User: The target is a DUF2726 domain-containing protein from Enterobacteriaceae, possibly just one domain of it, and the binder is a nanobody.

Target: MDTKLRQLMSDEELEFFSHLTRLCPEGMIPLARIKLTEFVFPLAEYGTDLFYHDFKELNKLTVPFLIYSFKKKKPVCVIYYLKDNKVGFNDSLESWLENCQISLFKIESPKDLYLNEDFLSVLEGE

Starting design: EVQLVESGGGVVQPGGSLRLSCVASRITFNIYFMAWYRQTPGNQRDWLATIARRGGAAYADSVKGRFTVSRDNAKNTVYLQMNSLRPEDTALYYCRDIKHGYWGQGTLVTVSS

Backbone model:
């Protein structure tokens, strides 16, 4: 199998990511393009038909950006950057994340990060 | 409880410069996110800039390139350097602690010939 390099993020996404990096406090780090099933599992019991059915749905999604907290050992929010966002989105995603106490933010420009008090409050958490 | 005190306002001619300060007092901890706003009579407060403790900052389009926000964490102080001032920059200027929602009392800037 021959392979080639694929750009992980557009230039606009890289600029947006740089803003996330500059905003994060000590103990938090931004990550990009993380498969949802790396940190969200079905509630169904592992090994059952229901688990695998539900896992298949979750496994369709890769989130574009998240902020990880080392203190809480989990993501605290997921961020969609709407201007150039070609990553798949699911209408149920917000509820799936809420079940895991993870906030979802939809951001239209990098400046909106600095205006969004709910987002900034998540960064300074407990 | 946090007390935010703005200073550095005054009267200046168009094209002039001012440097505003916002000192956070009555605290034992550093405030992570600070913002500058301004308000003209009869209007809502307009966001100008936000700065994080580690220096990340962004600006409203109306002031980008003319205003610079900075901070001195050892002094719990945030600054707004305002250059190339215009009559429409005349306003009451506030700083704000984003997480806790505190506002200062404001400092008046008047740009008039």
């Amino acid at each position: 199998m021959d392979t080639k390099l694929r750009q992980l993020m557009s230039d606009e996404e890289l600029e947006f990511f740089s803003h996330l990096t500059r905003l994060c406090p000590e103990g938090m780090i931004p990550l990009a393009r993380i498969k949802l099933t790396e940190f969200v599992f079905p509630l169904a019991e592992y090994g059952t038909d229901l688990f695998y059915h539900d896992f298949k749905e979750l496994n369709k999604l890769t989130v574009p950006f998240l902020i990880y907290s080392f203190k809480k050992k989990k993501p605290v929010c997921v961020i969609y950057y709407l201007k150039d966002n070609k990553v798949g989105f699911n209408d149920s995603l917000e509820s799936w994340l809420e079940n895991c106490q993870i906030s979802l933010f939809k951001i239209e420009s990098p400046k909106d990060l600095y205006l969004n008090e709910d987002f900034l409050s998540v960064l300074e958490g407990e | 409880e946090v007390q935010l005190v703005e200073s550095g306002g005054g009267v200046v001619q168009p094209g002039g410069s001012l440097r505003l300060s916002c000192v956070a007092s009555r605290i034992t901890f550093n405030i992570y996110f600070m913002a500058w706003y301004r308000q003209t009579p009869g209007n809502q407060r307009d966001w100008l800039a936000t700065i994080a403790r580690r220096g990340g900052a962004a600006y409203a389009d109306s002031v980008k390139g003319r205003f610079t926000v900075s901070r001195d964490n050892a002094k719990n102080t945030v600054y707004l350097q305002m250059n190339s001032l215009r009559p429409e920059d005349t306003a009451l200027y506030y700083c704000r602690d984003i997480k806790h929602g505190y506002w200062g009392q404001g400092t008046l800037v008047t740009v008039s010939s």

How does the nanobody sit?

Advisor: Every structure and outcome here is a computed prediction, with no assay behind it. Numbering runs sequentially along each chain, without an antibody scheme.

The site is mostly helical. In the binder's CDR1, F33 rests on target leucines L23, L120 and L123, while Y32 reaches the loop at C24 and P25. CDR2 residues T50 and A58 meet target Y114. From the framework, W47 covers target K111 and L115, and D61 forms a salt bridge with K111. In CDR3, R96 pairs with target E117, I98 touches E117 and L120, and K99 lies along E124.

User: The first step is K99R. Binder K99 leans on target E124 and hydrogen-bonds to its backbone. What does arginine do?

Advisor: The modelled interaction stays about the same, so the start remains the running best. R99 still lies against E124 but lacks the hydrogen bond. One long, positive side chain seems to stand in for the other.

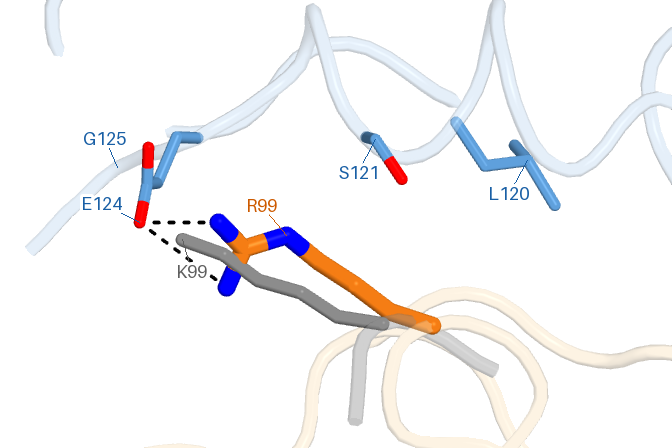
K99R beside target E124 and G125, with the old side chain gray, the new one orange and target residues blue. Here and below, any dashes link polar atoms that lie close in one sampled model; a bond that most other predictions lack is treated as absent in the text.

User: And Y32L? The tyrosine touches target P25 and E124 and hydrogen-bonds to the C24 backbone.

Advisor: There is no real predicted change, and Y32 stays. Leucine keeps both packing contacts and loses the bond, suggesting that a hydrophobic surface does most of the work here.

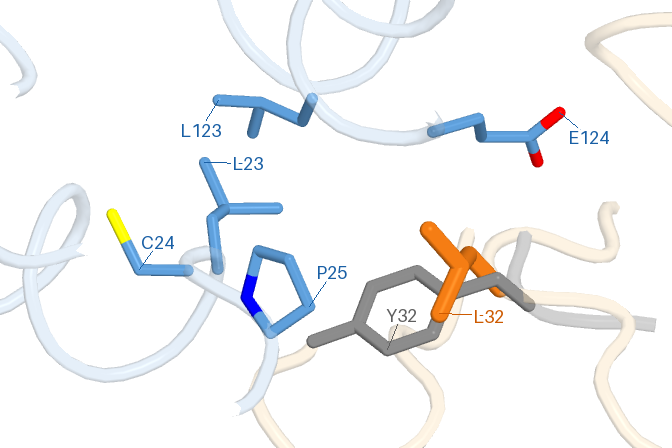
Y32L with target C24, P25 and E124.

User: I98Y puts a ring where isoleucine meets target E117 and L120.

Advisor: Expected binding holds level, and the swap is not kept. Y98 retains L120 and trades the E117 contact for a hydrogen bond to the Y114 backbone, while binder R54 picks up target P25. The gains and losses may cancel.

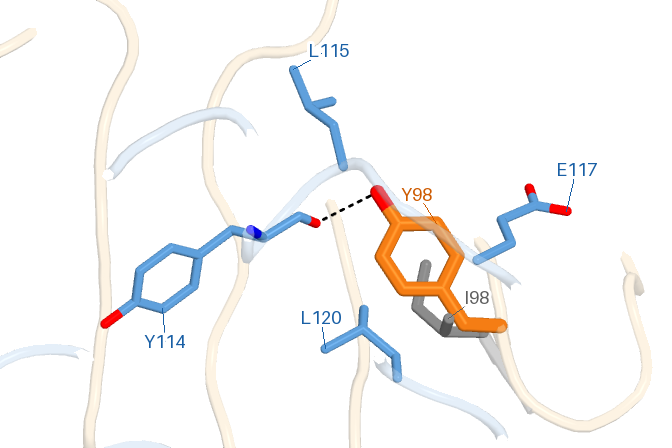
I98Y with target Y114, E117 and L120.

User: What about A58I, where the alanine sits against target Y114?

Advisor: The modelled interaction gets weaker, so A58 stays. The variant has no reliable placement from which to read contacts. A branched side chain plausibly needs more room than Y114 leaves.

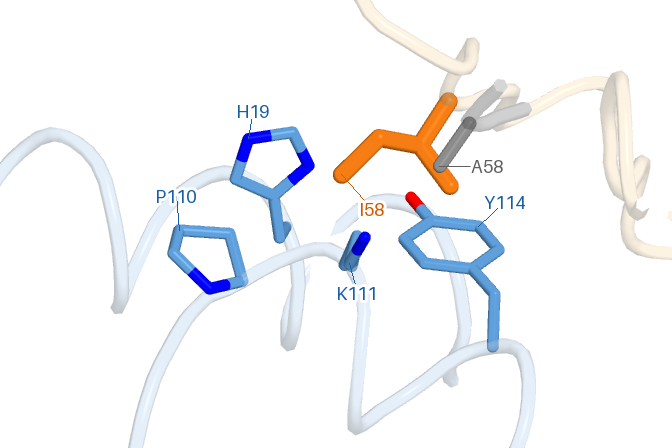
A58I with target H19, K111 and Y114.

User: Y32R places a charge where the ring meets target C24, P25 and E124.

Advisor: That is a predicted loss, and it is dropped. The binding position becomes uncertain. Since leucine is tolerated, I infer that this spot by P25 prefers a nonpolar surface, despite the acidic E124 nearby.

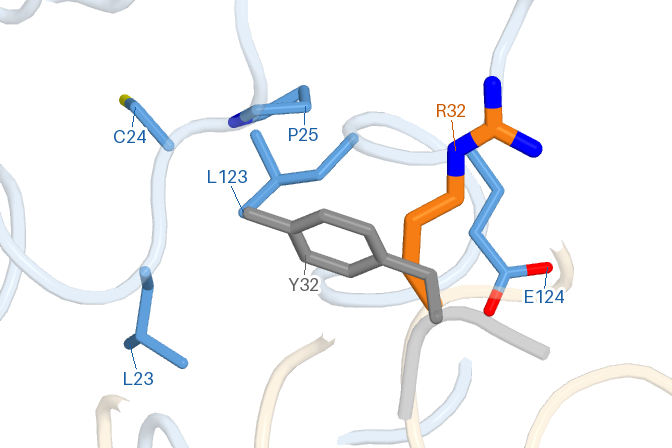
Y32R with target C24, P25 and E124.

User: Y32F removes only the hydroxyl from that same ring, which bonds to the target's C24 backbone. What follows?

Advisor: Predicted binding is essentially unchanged, and the start is still the running best. F32 keeps P25 and E124, loses the C24 bond and hydrogen-bonds to E124 through its own backbone. Binder R54 gains target E26, while K99 loses its bond to E124. The hydroxyl appears dispensable here.

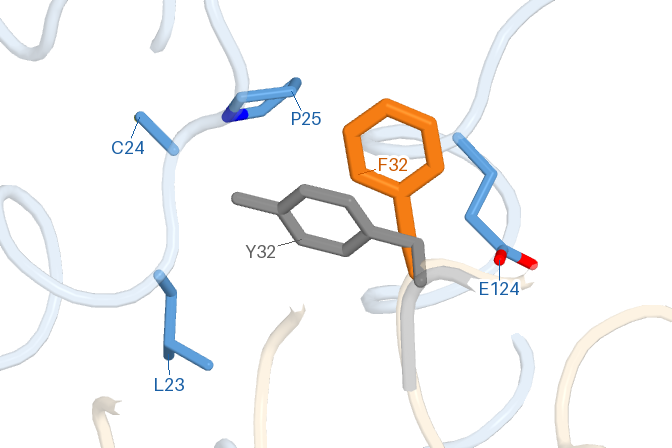
Y32F with target C24, P25 and E124.

User: A58K brings lysine to the alanine's place against target Y114.

Advisor: This is expected to be a much weaker binder and is set aside. No dependable arrangement emerges. Crowding would explain both this and isoleucine, and repulsion from target K111 could add to the cost.

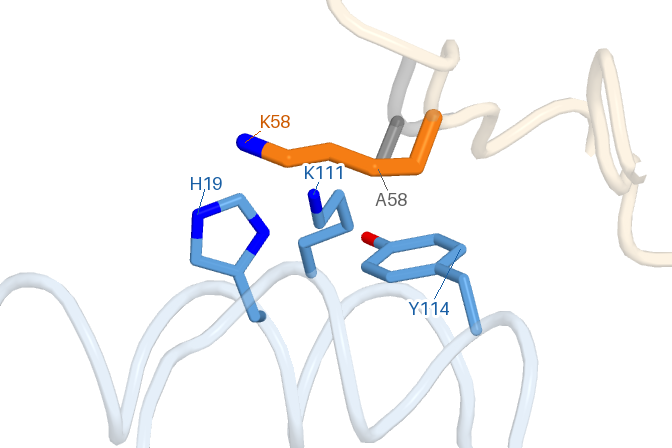
A58K with target H19, K111 and Y114.

User: G56L and I98L come together. G56 just grazes target R22 and Y114, and I98 contacts E117 and L120.

Advisor: The pair makes the modelled interaction weaker, and neither swap is kept. The placement is unclear. Leucine may be too bulky at 56 or fit poorly at 98, but the effects cannot be separated.

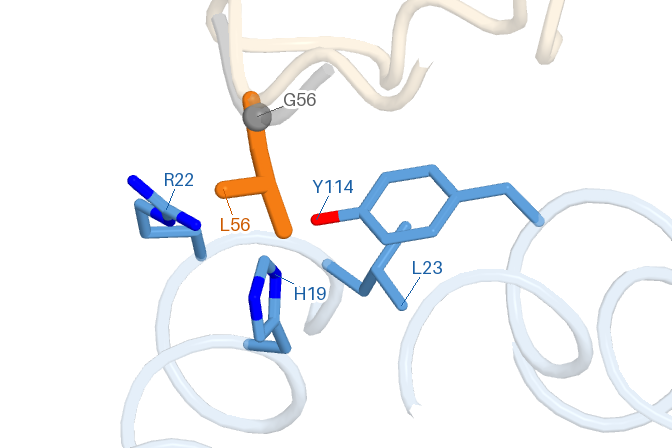
G56L, laid onto the earlier design's pose, with target R22, L23 and Y114.

User: How about F33G with K99Y? F33 sits on target L23, L120 and L123, and K99 on E124.

Advisor: The predicted loss is large, so both are discarded. The complex has no trustworthy geometry. Glycine would leave the leucine patch uncovered, and tyrosine removes a positive charge beside E124. Either could contribute.

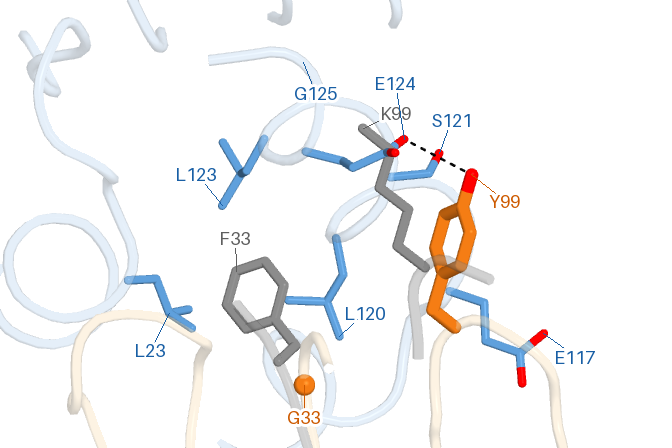
F33G and K99Y with target L23, L120, L123 and E124.

User: G56A adds a methyl group to the glycine that skims target R22 and Y114.

Advisor: The modelled interaction gets much stronger, and this becomes the running best. A56 now rests against R22. The methyl probably fills a small gap, and alanine may also steady CDR2, since it is less flexible than glycine. This design also has a hydrogen bond from binder Y37 to target E117, and Y32 makes additional ones to L23 and E124.

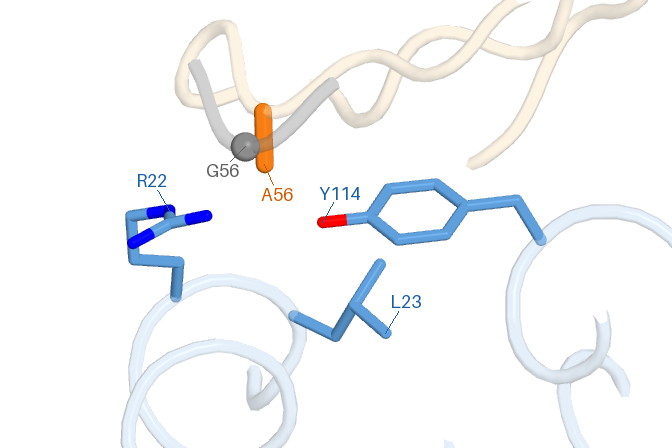
G56A with target R22, L23 and Y114.

User: On that design, F33W enlarges the ring over target L23, L120 and L123.

Advisor: Expected binding is far weaker, so F33 stays. The variant cannot be placed with confidence. Tryptophan is hydrophobic too, which points to size or shape as the problem.

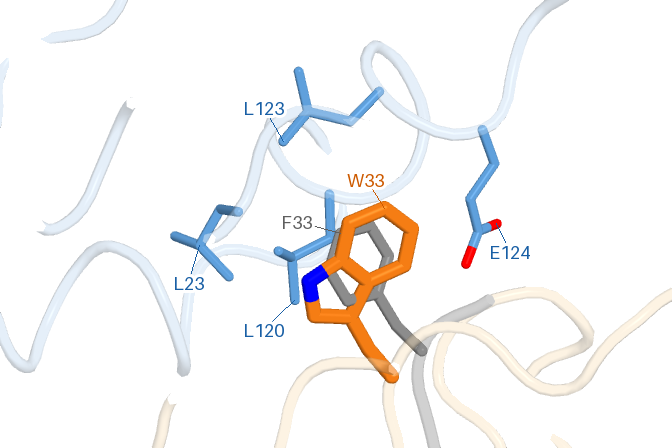
F33W with target L23, L120 and L123.

User: Now Y32F with I98R. Y32 bonds to the target's L23 and C24 backbone and touches P25 and E124, while I98 meets E117 and L120.

Advisor: Together they give a large predicted loss and are not carried forward. R98 keeps the packing, forms salt bridges with E117 and E124, and hydrogen-bonds to S121 and the E117 backbone. F33 also reaches E124. However, position 32 loses its hydrogen bonds, as do binder Y37 with E117 and T50 with Y114, and R96 no longer lies snugly against E117.

The new salt bridges may come at the expense of the surrounding fit. Y32F alone makes little difference on the starting design, which casts suspicion on arginine without settling the matter.

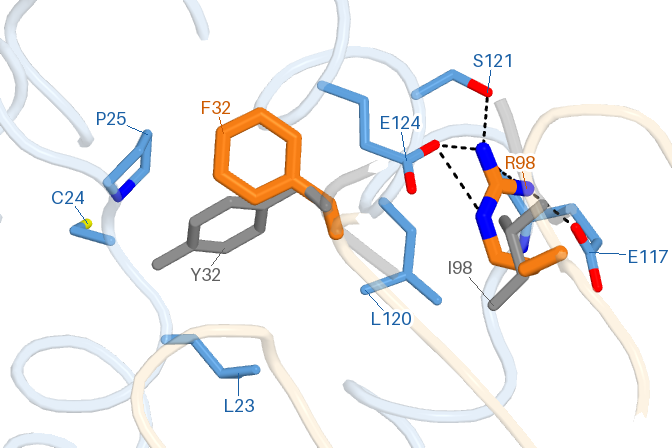
Y32F and I98R with target C24, P25, E117, L120 and E124.

User: What does I98K do by itself, at that contact with target E117 and L120?

Advisor: The modelled interaction gets much weaker, and I98 stays. No clear binding position is found. With tyrosine tolerated earlier, the likely lesson is that L120 needs a nonpolar partner, and that binder R96 already satisfies E117.

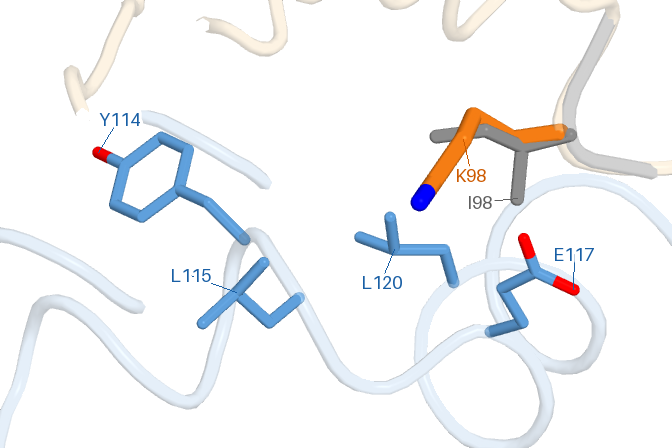
I98K with target Y114, E117 and L120.

User: N30Q lengthens a CDR1 residue that only brushes target E124.

Advisor: The prediction hardly moves, so the running best stands. Q30 is just as peripheral. Elsewhere, F33 gains contact with E124 and K99 bonds to the target's S121 backbone, with no evident benefit.

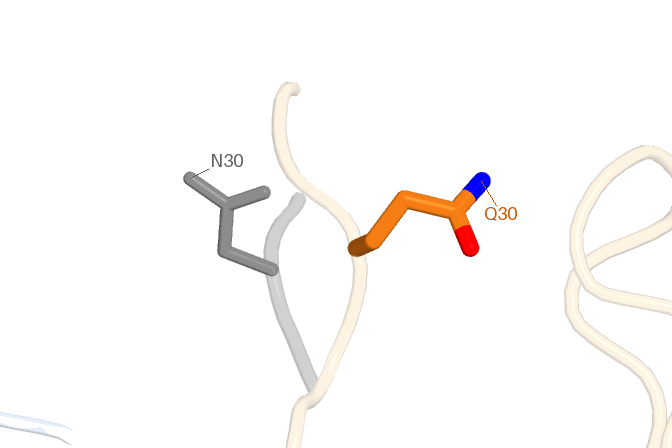
N30Q, with no target residue near enough to be drawn.

User: And N30D, making that glancing neighbour of target E124 acidic?

Advisor: Again the computed binding is about the same, and N30 stays. D30 has no steady contact with the target, while F33 gains E124. Position 30 is probably too far out for its charge to matter.

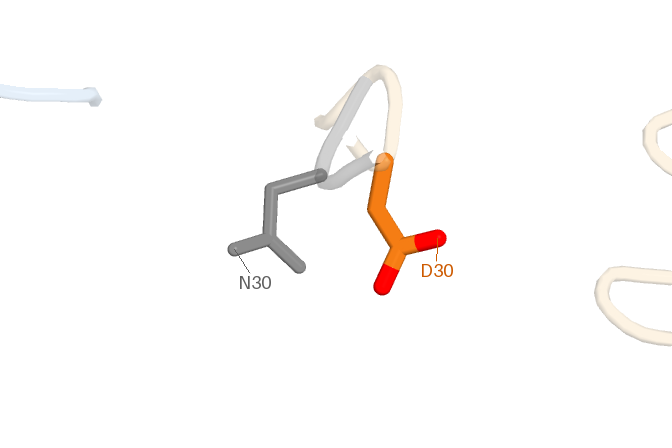
N30D, with no target residue near enough to be drawn.

User: A58G is paired with K99R. A58 lies on target Y114, and K99 here touches E124 and bonds to the G125 backbone.

Advisor: This is a predicted gain, making a new running best. G58 only grazes Y114, and R99 lies along E124, bonding to its backbone in place of G125's. Extra room by Y114 would fit the losses with larger residues at 58. Still, A58G never appears alone, and K99R's neutral result comes from a different background, so the credit belongs to the pair.

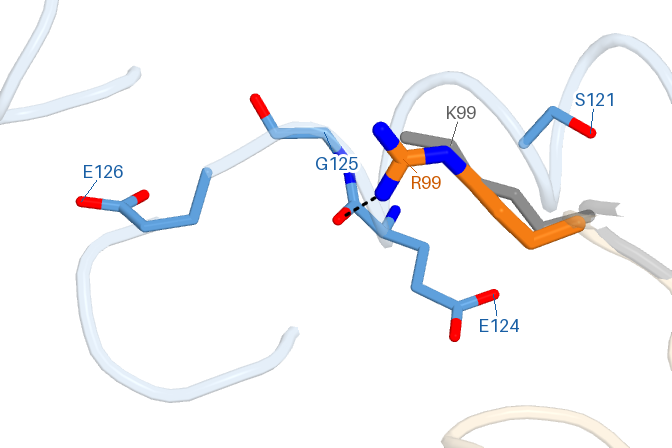
K99R with target S121, E124 and G125.

User: Which design is best overall?

Advisor: The one carrying G56A, A58G and K99R. It is expected to be a much stronger binder than the start, though its predicted interface is only moderately confident.

Final design: EVQLVESGGGVVQPGGSLRLSCVASRITFNIYFMAWYRQTPGNQRDWLATIARRGAAGYADSVKGRFTVSRDNAKNTVYLQMNSLRPEDTALYYCRDIRHGYWGQGTLVTVSS

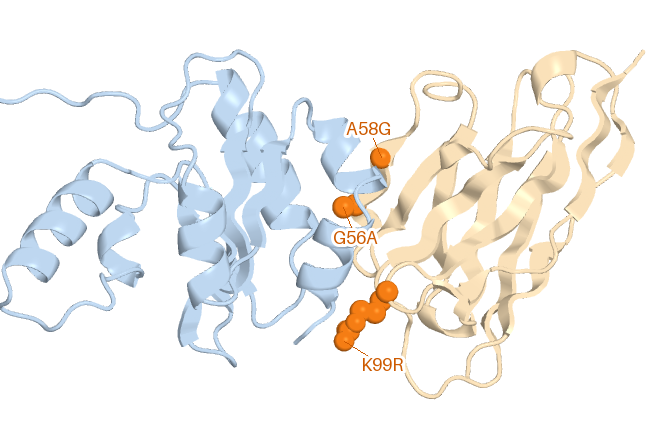
The whole final complex, with the target pale blue, the binder pale orange and side chains that differ from the start as orange spheres.

User: So what does this target want from a binder?

Advisor: The predictions favor a close hydrophobic fit on its leucines: phenylalanine at binder position 33, and isoleucine or tyrosine at 98. Position 32 suits tyrosine, phenylalanine or leucine against target P25. CDR2 does best with small residues, alanine at 56 against target R22 and glycine or alanine at 58 beside Y114. Arginine or lysine suits 99, along target E124, while position 30 seems to matter little.

The final model also holds binder W47 on target K111, Y114 and L115, D61 with K111, T50 with Y114, R54 with C24, and both Y37 and R96 with E117. These positions are never varied, so their importance is inferred from contacts alone. The same goes for a possible liability, binder D97 close to the like-charged target E124.

The predictions argue against bulk at 58, tryptophan at 33, and positive charge at 32 or 98, even with target glutamates within reach.